The target is glutathione peroxidase, a member of an enzyme family that reduces peroxides. Its site consists mainly of two loops, one bearing exposed hydrophobic side chains and a lysine, the other small polar residues, with nearby strands and a helix contributing.

Target sequence: MASIDSFSAPALAGEMVDFSRFRNQVVLIVNVASQCGYTPQYEGLEALYRDYKDRGFTVLGFPCDQFGHQEPGSASEIQDFCSRTYNVTFPLFAKIEVNGPHAHAIYTWLKNEKPGVLGTQGIKWNFTKFLLGRDGQVRARYGSSTKPEELRPAIEQALDDAPADPQP

Starting binder, a nanobody: QVQLQESGGGLVQAGGSLRLSCAASGTTIDFYDMGWYRQAPGKERELVAGIDEGGKANYADSVKSRFTISRDNAKNTVYLQMNSLKPEDTAVYYCAASYFLDPDRLYWGQGTQVTVSS

The predicted pose of the binder on its target:
Amino acid sequence: MASIDSFSAPALAGEMVDFSRFRNQVVLIVNVASQCGYTPQYEGLEALYRDYKDRGFTVLGFPCDQFGHQEPGSASEIQDFCSRTYNVTFPLFAKIEVNGPHAHAIYTWLKNEKPGVLGTQGIKWNFTKFLLGRDGQVRARYGSSTKPEELRPAIEQALDDAPADPQP
Amino acid sequence: QVQLQESGGGLVQAGGSLRLSCAASGTTIDFYDMGWYRQAPGKERELVAGIDEGGKANYADSVKSRFTISRDNAKNTVYLQMNSLKPEDTAVYYCAASYFLDPDRLYWGQGTQVTVSS
């Protein structure tokens, strides 16, 4: 059975990241964009990261250009925007696709684990969120209009659950 | 805000067929995922079928190969073709809609009764 530690992705700066490093953490995975009406959600996402990271929480941001062509920039342009405008310190990854035949494997897995409320799998827009528990399993999926602050109860619940057994 | 009206329910013998329709109004369904839930007496409402804005469908295992969901965006209507009906398909069937920017919220129709006699 797949878990978060089954995956890897290149960081925005280019280094490949093995997601086993996120073992036993609560993880929020978000497809992001710098030119979207929801882009101010970066501020709320950074607040969640800052408030909870010392308790075993992280945010993984995946730039994606598939919705309205709202993430056209290069890796360096994206990094400059995120640090200058929103002081983002949570991990950002290289731009990916989240839908279609070239979707990154982690998004294929996320969509299978937590489809939308009508069983439809596709990511609908920028700032769709997936919450993963300490066991590396997908707990919930949230649409673009759900603000980061609304996730605090779910994050608190996930952090309060017993940690997964040490691995291996 | 989208409003949904189901039609086409009724009484049918086991092995028979029915076609349910869901007429949408108030807005076009172009940016909505659409679907059908059902609720049998004394049971929880359960997802039967869904269809995304591009026409890709999904089905509950209990109805796979027997039911077909489709959409006609020009007529602002969604359909559920139900073949090889069984008594356990007896339920109130509800049309549901999910807007792409707020997909966690469902808009519901009033429901239509389907009764399958043995």

All structures and outcomes here are model predictions, not experimental results. Numbering is sequential along each chain and follows no antibody scheme. Every edit is to the binder, and each mutant is built from and compared with the best design so far.

Are glycine 50 to alanine and leucine 101 to aspartate expected to increase affinity? No; a large decrease is expected. Previously, Gly50 lies beside target Leu118 and Thr120, and Leu101 rests on target Trp125. The mutant cannot be placed reliably, so crowding at position 50 and an unwelcome charge beside the tryptophan are only possible explanations.

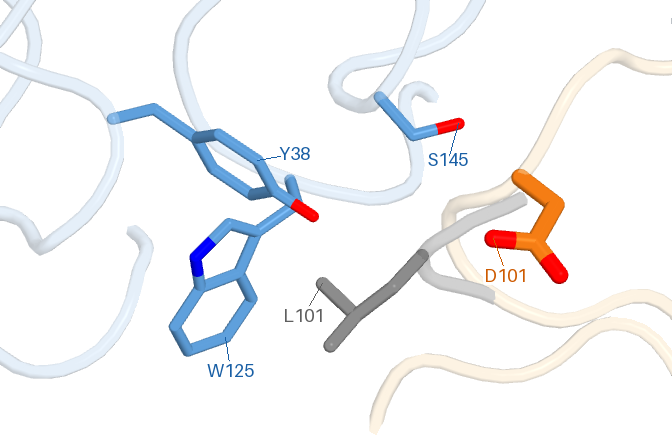
Leucine 101 to aspartate near target Tyr38, Trp125 and Ser145, with the old side chain gray, the new one orange and target residues blue. In every panel, a dashed line is a polar contact in that particular model; the text counts only contacts that most of the models share.

Do phenylalanine 100 to leucine, leucine 101 to glutamine and arginine 105 to tyrosine improve binding? No, predicted binding is worse. In the CDR3 loop, position 100 shifts from target Trp125 to Lys124. Gln101 still touches the tryptophan but loses the backbone hydrogen bonds to target Ser145, which may contribute. Neither residue at 105 makes a lasting contact.

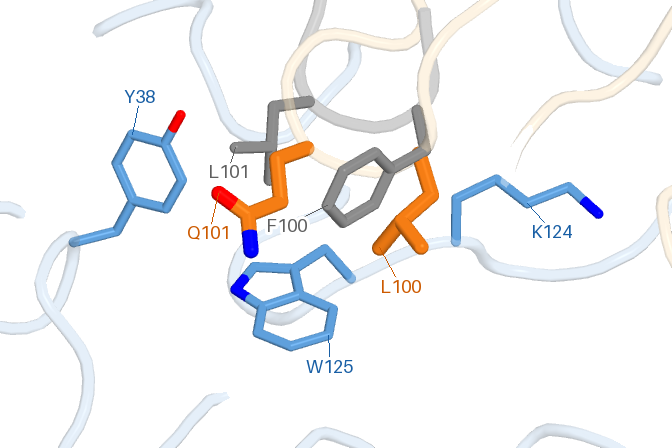
Leucine 101 to glutamine and phenylalanine 100 to leucine, with target Tyr38, Lys124 and Trp125.

Do aspartate 33 to asparagine, aspartate 52 to leucine and leucine 101 to methionine give better affinity? No, modelled affinity is much poorer, with no dependable binding position. Both aspartates originally touch target Thr120, and Asp33 in CDR1 forms a salt bridge with target Lys124. Removing their charges plausibly costs more than changing the hydrophobic side chain on target Trp125.

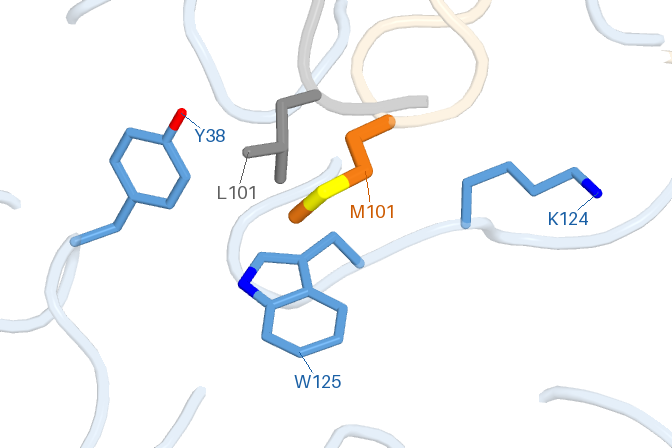
Leucine 101 to methionine, with target Tyr38, Lys124 and Trp125.

Do phenylalanine 100 to leucine and leucine 101 to glutamine hurt binding by themselves? Yes, predicted binding suffers even with Arg105 unchanged. Leu100 again moves to target Lys124. The backbone of Gln101 bonds to target Tyr38 instead of Ser145, and binder Asp102 no longer rests against that serine, suggesting a looser hold on the polar loop.

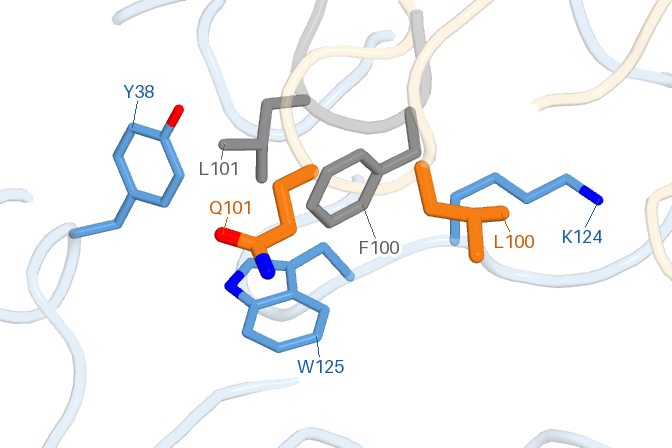
Leucine 101 to glutamine and phenylalanine 100 to leucine, beside target Tyr38, Lys124 and Trp125.

Is it true that aspartate 52 to tyrosine, alanine 97 to threonine, phenylalanine 100 to asparagine and proline 103 to alanine would impair recognition? True; computed recognition is severely impaired. The original residues touch target Thr120, Leu118 (faintly), Trp125 and Gly143, respectively. No trustworthy complex emerges, and no single edit can be blamed.

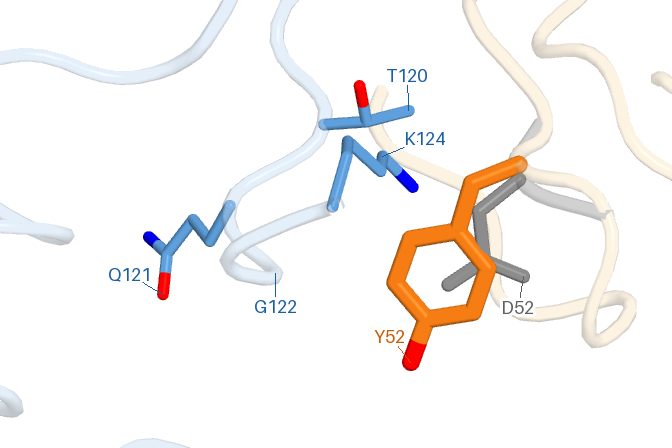
Aspartate 52 to tyrosine, overlaid on the earlier design's pose, with target Thr120, Gln121, Gly122 and Lys124.

Should glutamate 53 to proline and leucine 101 to glutamate be carried forward? No; they seem to undermine predicted binding. Pro53 gives up a salt bridge to target Lys124, while Glu101 trades its contacts with target Trp125 and Ser145 for a backbone bond to target Tyr38. A carboxylate probably suits the tryptophan's surface poorly. The binder's hold on target Val117 and Leu118 also loosens.

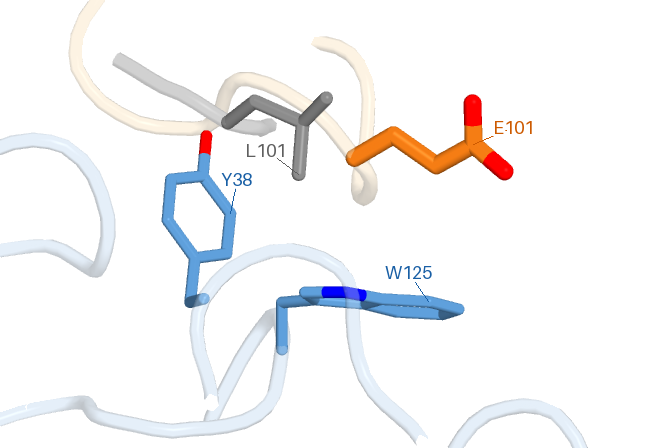
Leucine 101 to glutamate, with target Tyr38 and Trp125.

Are glycine 50 to aspartate and aspartate 102 to asparagine expected to raise affinity? No; a steep drop is expected, and the binder's placement is uncertain. Asp50 would put bulk and charge beside the target's hydrophobic Leu118, while Asn102 might alter the hydrogen bond to target Ser145.

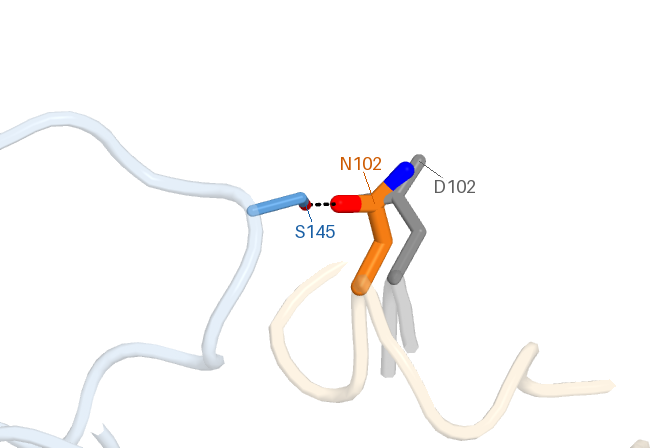
Aspartate 102 to asparagine, with target Ser145.

Do serine 98 to alanine, leucine 101 to glutamine and proline 103 to glutamate improve binding? Yes, predicted binding improves, making this the best design so far. Glu103 keeps the proline's contact with target Gly143, reaches Lys124 and forms a salt bridge with target Arg141. Ala98 eases away from target Leu118, and Gln101 again swaps target Ser145 for Tyr38 while staying on Trp125. The new charge pair is a likely contributor, though no mutant isolates it.

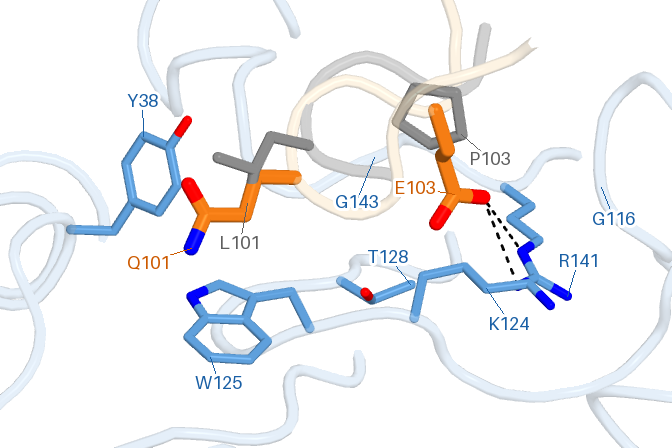
Leucine 101 to glutamine and proline 103 to glutamate, with target Tyr38, Lys124, Trp125, Arg141 and Gly143.

Do alanine 96 to valine and aspartate 104 to glycine give better affinity? No, computed affinity is poorer. Val96 sits more snugly against target Leu118, but Gly104 loses the aspartate's hydrogen bonds to target Gly143 and Thr146. The binder's framework Tyr37 also releases target Val117 and Leu118. These losses apparently outweigh the added packing.

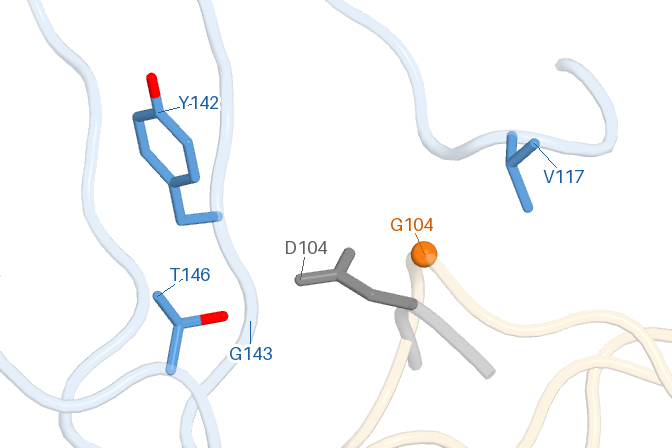
Aspartate 104 to glycine, with target Val117, Tyr142, Gly143 and Thr146.

Do isoleucine 51 to glutamine and alanine 97 to glycine hurt binding? Yes, modelled binding suffers. Before and after, these positions only graze target Thr120 and Leu118, respectively, and the binder even gains contacts elsewhere. The contacts do not explain this result.

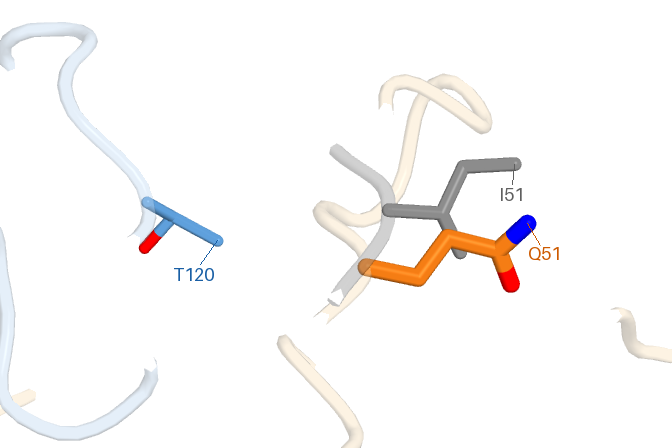
Isoleucine 51 to glutamine, with target Thr120.

Would phenylalanine 31 to leucine, aspartate 52 to glutamate, glutamate 53 to proline and phenylalanine 100 to leucine impair recognition? No; recognition is predicted to improve, and all these edits are kept. In CDR2, the longer Glu52 stays on target Thr120 while adding a salt bridge to Lys124 and hydrogen bonds to the target backbone at Gln121 and Gly122. Position 100 moves from target Trp125 to the same lysine. Positions 31 and 53 have no stable contact before or after, Glu53's original salt bridge having already lapsed. Glutamate's extra reach may explain the gain, but it is not tested alone.

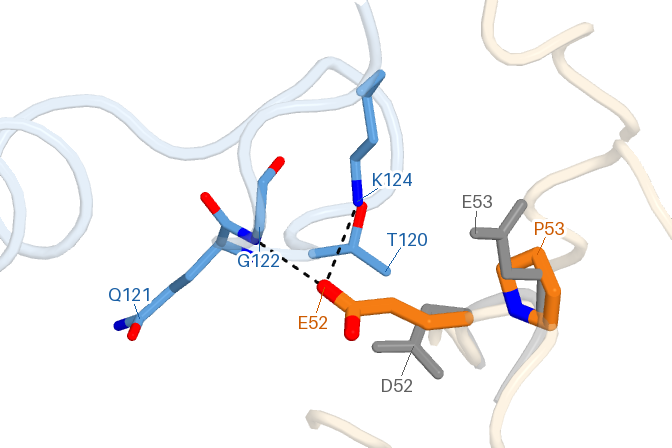
Aspartate 52 to glutamate and glutamate 53 to proline, with target Thr120, Gln121, Gly122 and Lys124.

Should asparagine 58 to glycine and tyrosine 99 to histidine be carried forward? Yes; they seem to boost predicted binding, giving the best design so far. Gly58 forfeits hydrogen bonds to the target backbone at Leu118 and Gly119, yet binder Gly50 gains a backbone-to-backbone bond with Leu118. Removing a side chain may let the target loop settle closer. Position 99 has no persistent contact either way, though an indirect effect is possible.

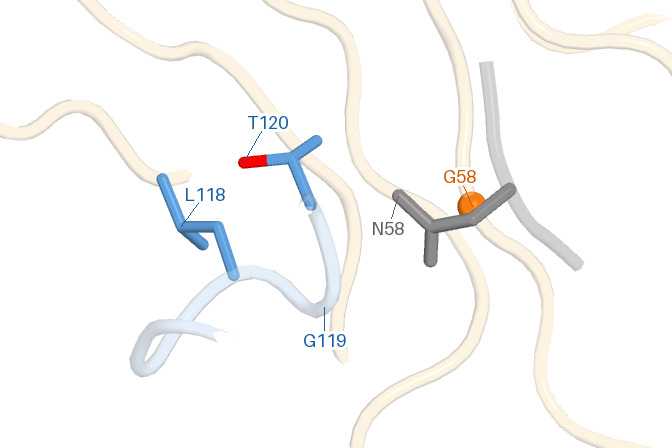
Asparagine 58 to glycine, with target Leu118, Gly119 and Thr120.

Are aspartate 33 to serine, aspartate 102 to leucine and aspartate 104 to glycine expected to increase affinity? No; a large decrease is expected, without a reliable complex. Asp33 holds target Thr120 and Lys124, while the other aspartates bond to target Ser145 and Gly143. The mutant presumably loses anchors on both loops at once.

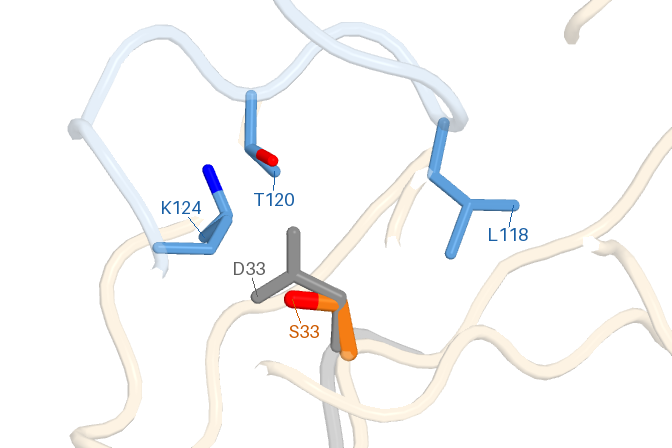
Aspartate 33 to serine, with target Leu118, Thr120 and Lys124.

Do glycine 35 to alanine and glutamate 103 to lysine improve binding? No, predicted binding is far worse, and no convincing arrangement emerges. Lys103 would replace the salt bridge to target Arg141 with likely repulsion. Ala35 might also crowd target Leu118, which the glycine just brushes.

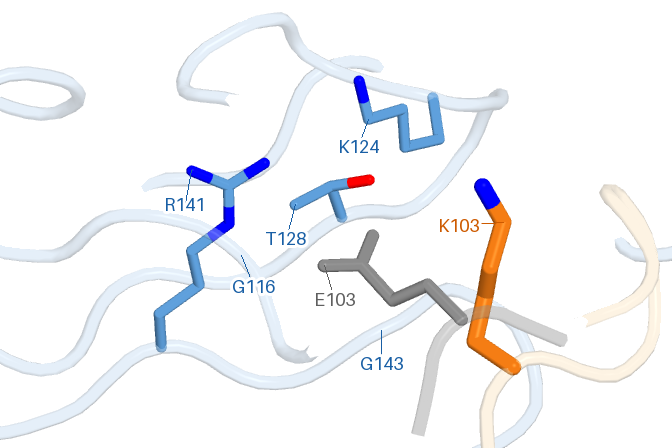
Glutamate 103 to lysine, with target Lys124, Arg141 and Gly143.

Do isoleucine 51 to glutamate, leucine 100 to arginine and aspartate 104 to asparagine give better affinity? No, modelled affinity is poorer. Position 51 still skims target Thr120. Arg100 adds contact with target Trp125 but brings positive charge beside Lys124. Asn104 bonds to target Ser145 and Thr146 instead of Gly143, and binder Gly50 loses its backbone bond. The new contacts apparently fail to compensate.

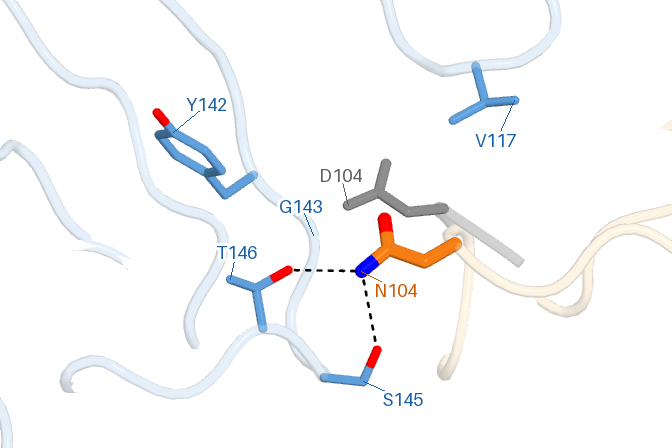
Aspartate 104 to asparagine, with target Gly143, Ser145 and Thr146.

Do glycine 50 to threonine, isoleucine 51 to arginine and aspartate 104 to glutamate hurt binding? Yes, computed binding suffers greatly, leaving the structure of the complex in doubt. Thr50 may obstruct the backbone bond to target Leu118, and Glu104 may be too long for the bond to target Gly143. Arg51 adds charge at a position in only light contact with target Thr120.

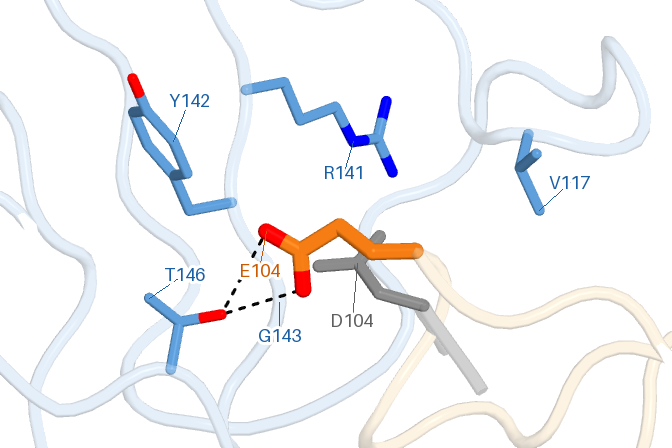
Aspartate 104 to glutamate, with target Arg141, Tyr142, Gly143 and Thr146.

Is it true that aspartate 33 to phenylalanine and glycine 58 to alanine would impair recognition? True; predicted recognition falls sharply. Phe33 lies against target Val117, Thr120 and Lys124 but cannot supply the aspartate's hydrogen bond or salt bridge. Position 58 remains a marginal contact. Binder Tyr37 and Gly50 lose their hydrogen bonds and Glu52 its salt bridge, suggesting that packing cannot replace this polar network.

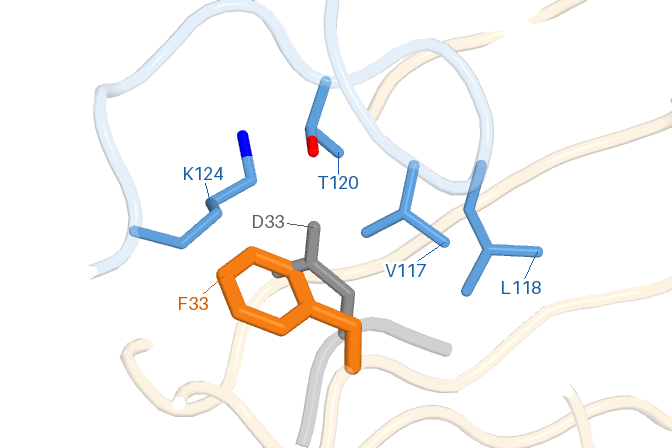
Aspartate 33 to phenylalanine, with target Val117, Leu118, Thr120 and Lys124.

Should aspartate 33 to isoleucine, isoleucine 51 to phenylalanine and glutamate 52 to glutamine be carried forward? No; they seem to undermine predicted binding severely. Ile33 adds hydrophobic contact with target Val117 and Leu118, position 51 still grazes target Thr120, and Gln52 hydrogen-bonds to target Lys124. However, that lysine loses its salt bridges, as does target Arg141, and binder Tyr37 and Gly50 lose their hydrogen bonds. Lost charge pairing is a plausible cause.

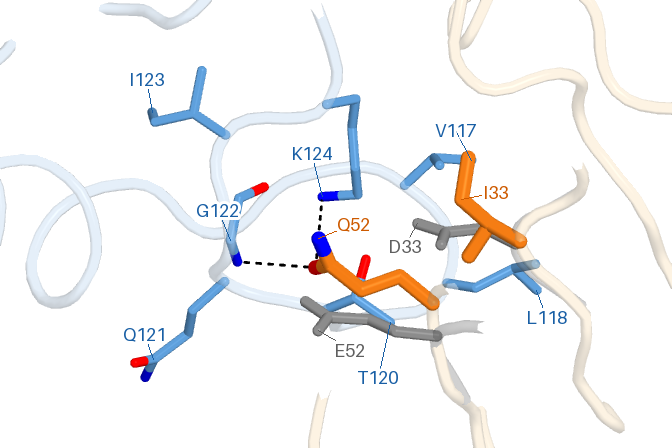
Glutamate 52 to glutamine and aspartate 33 to isoleucine, with target Val117, Leu118, Thr120, Gly122 and Lys124.

The best design overall is the mutant that introduces Gly58 and His99, inheriting Leu31, Glu52, Pro53, Ala98, Leu100, Gln101 and Glu103. It is predicted to bind far better than the starting nanobody, with a confidently modelled interface.

Final sequence: QVQLQESGGGLVQAGGSLRLSCAASGTTIDLYDMGWYRQAPGKERELVAGIEPGGKAGYADSVKSRFTISRDNAKNTVYLQMNSLKPEDTAVYYCAAAHLQDEDRLYWGQGTQVTVSS

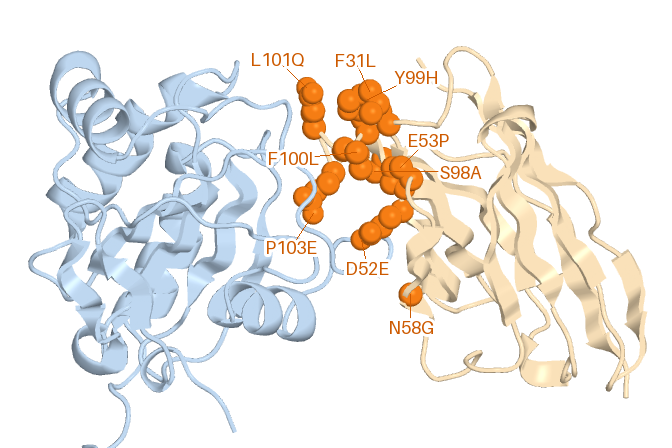
The final complex, with the target pale blue, the binder pale orange and side chains that differ from the start as orange spheres.

The predictions favor a binder that meets this target's positive charges with acids: Asp33 and Glu52 for target Lys124, and Glu103 for target Arg141. They also favor binder Asp102 and Asp104 for hydrogen bonds to target Ser145 and Gly143. Binder Tyr37, Leu47 and Leu106 supply a hydrophobic surface for target Leu118, while glycines at 50 and 58 appear to leave room for its loop. Uncharged Leu100 and Gln101 lie against target Lys124 and Trp125, although that pair is unfavorable on its own in the starting design.

The predictions disfavor side chains at binder position 50, acids at 101, a positive charge at 103, neutral residues at 52, and replacing the aspartates at 33, 102 or 104. Since every mutant combines edits, these preferences are inferences, but together they favor preserving charge pairs and close backbone contact over adding hydrophobic bulk.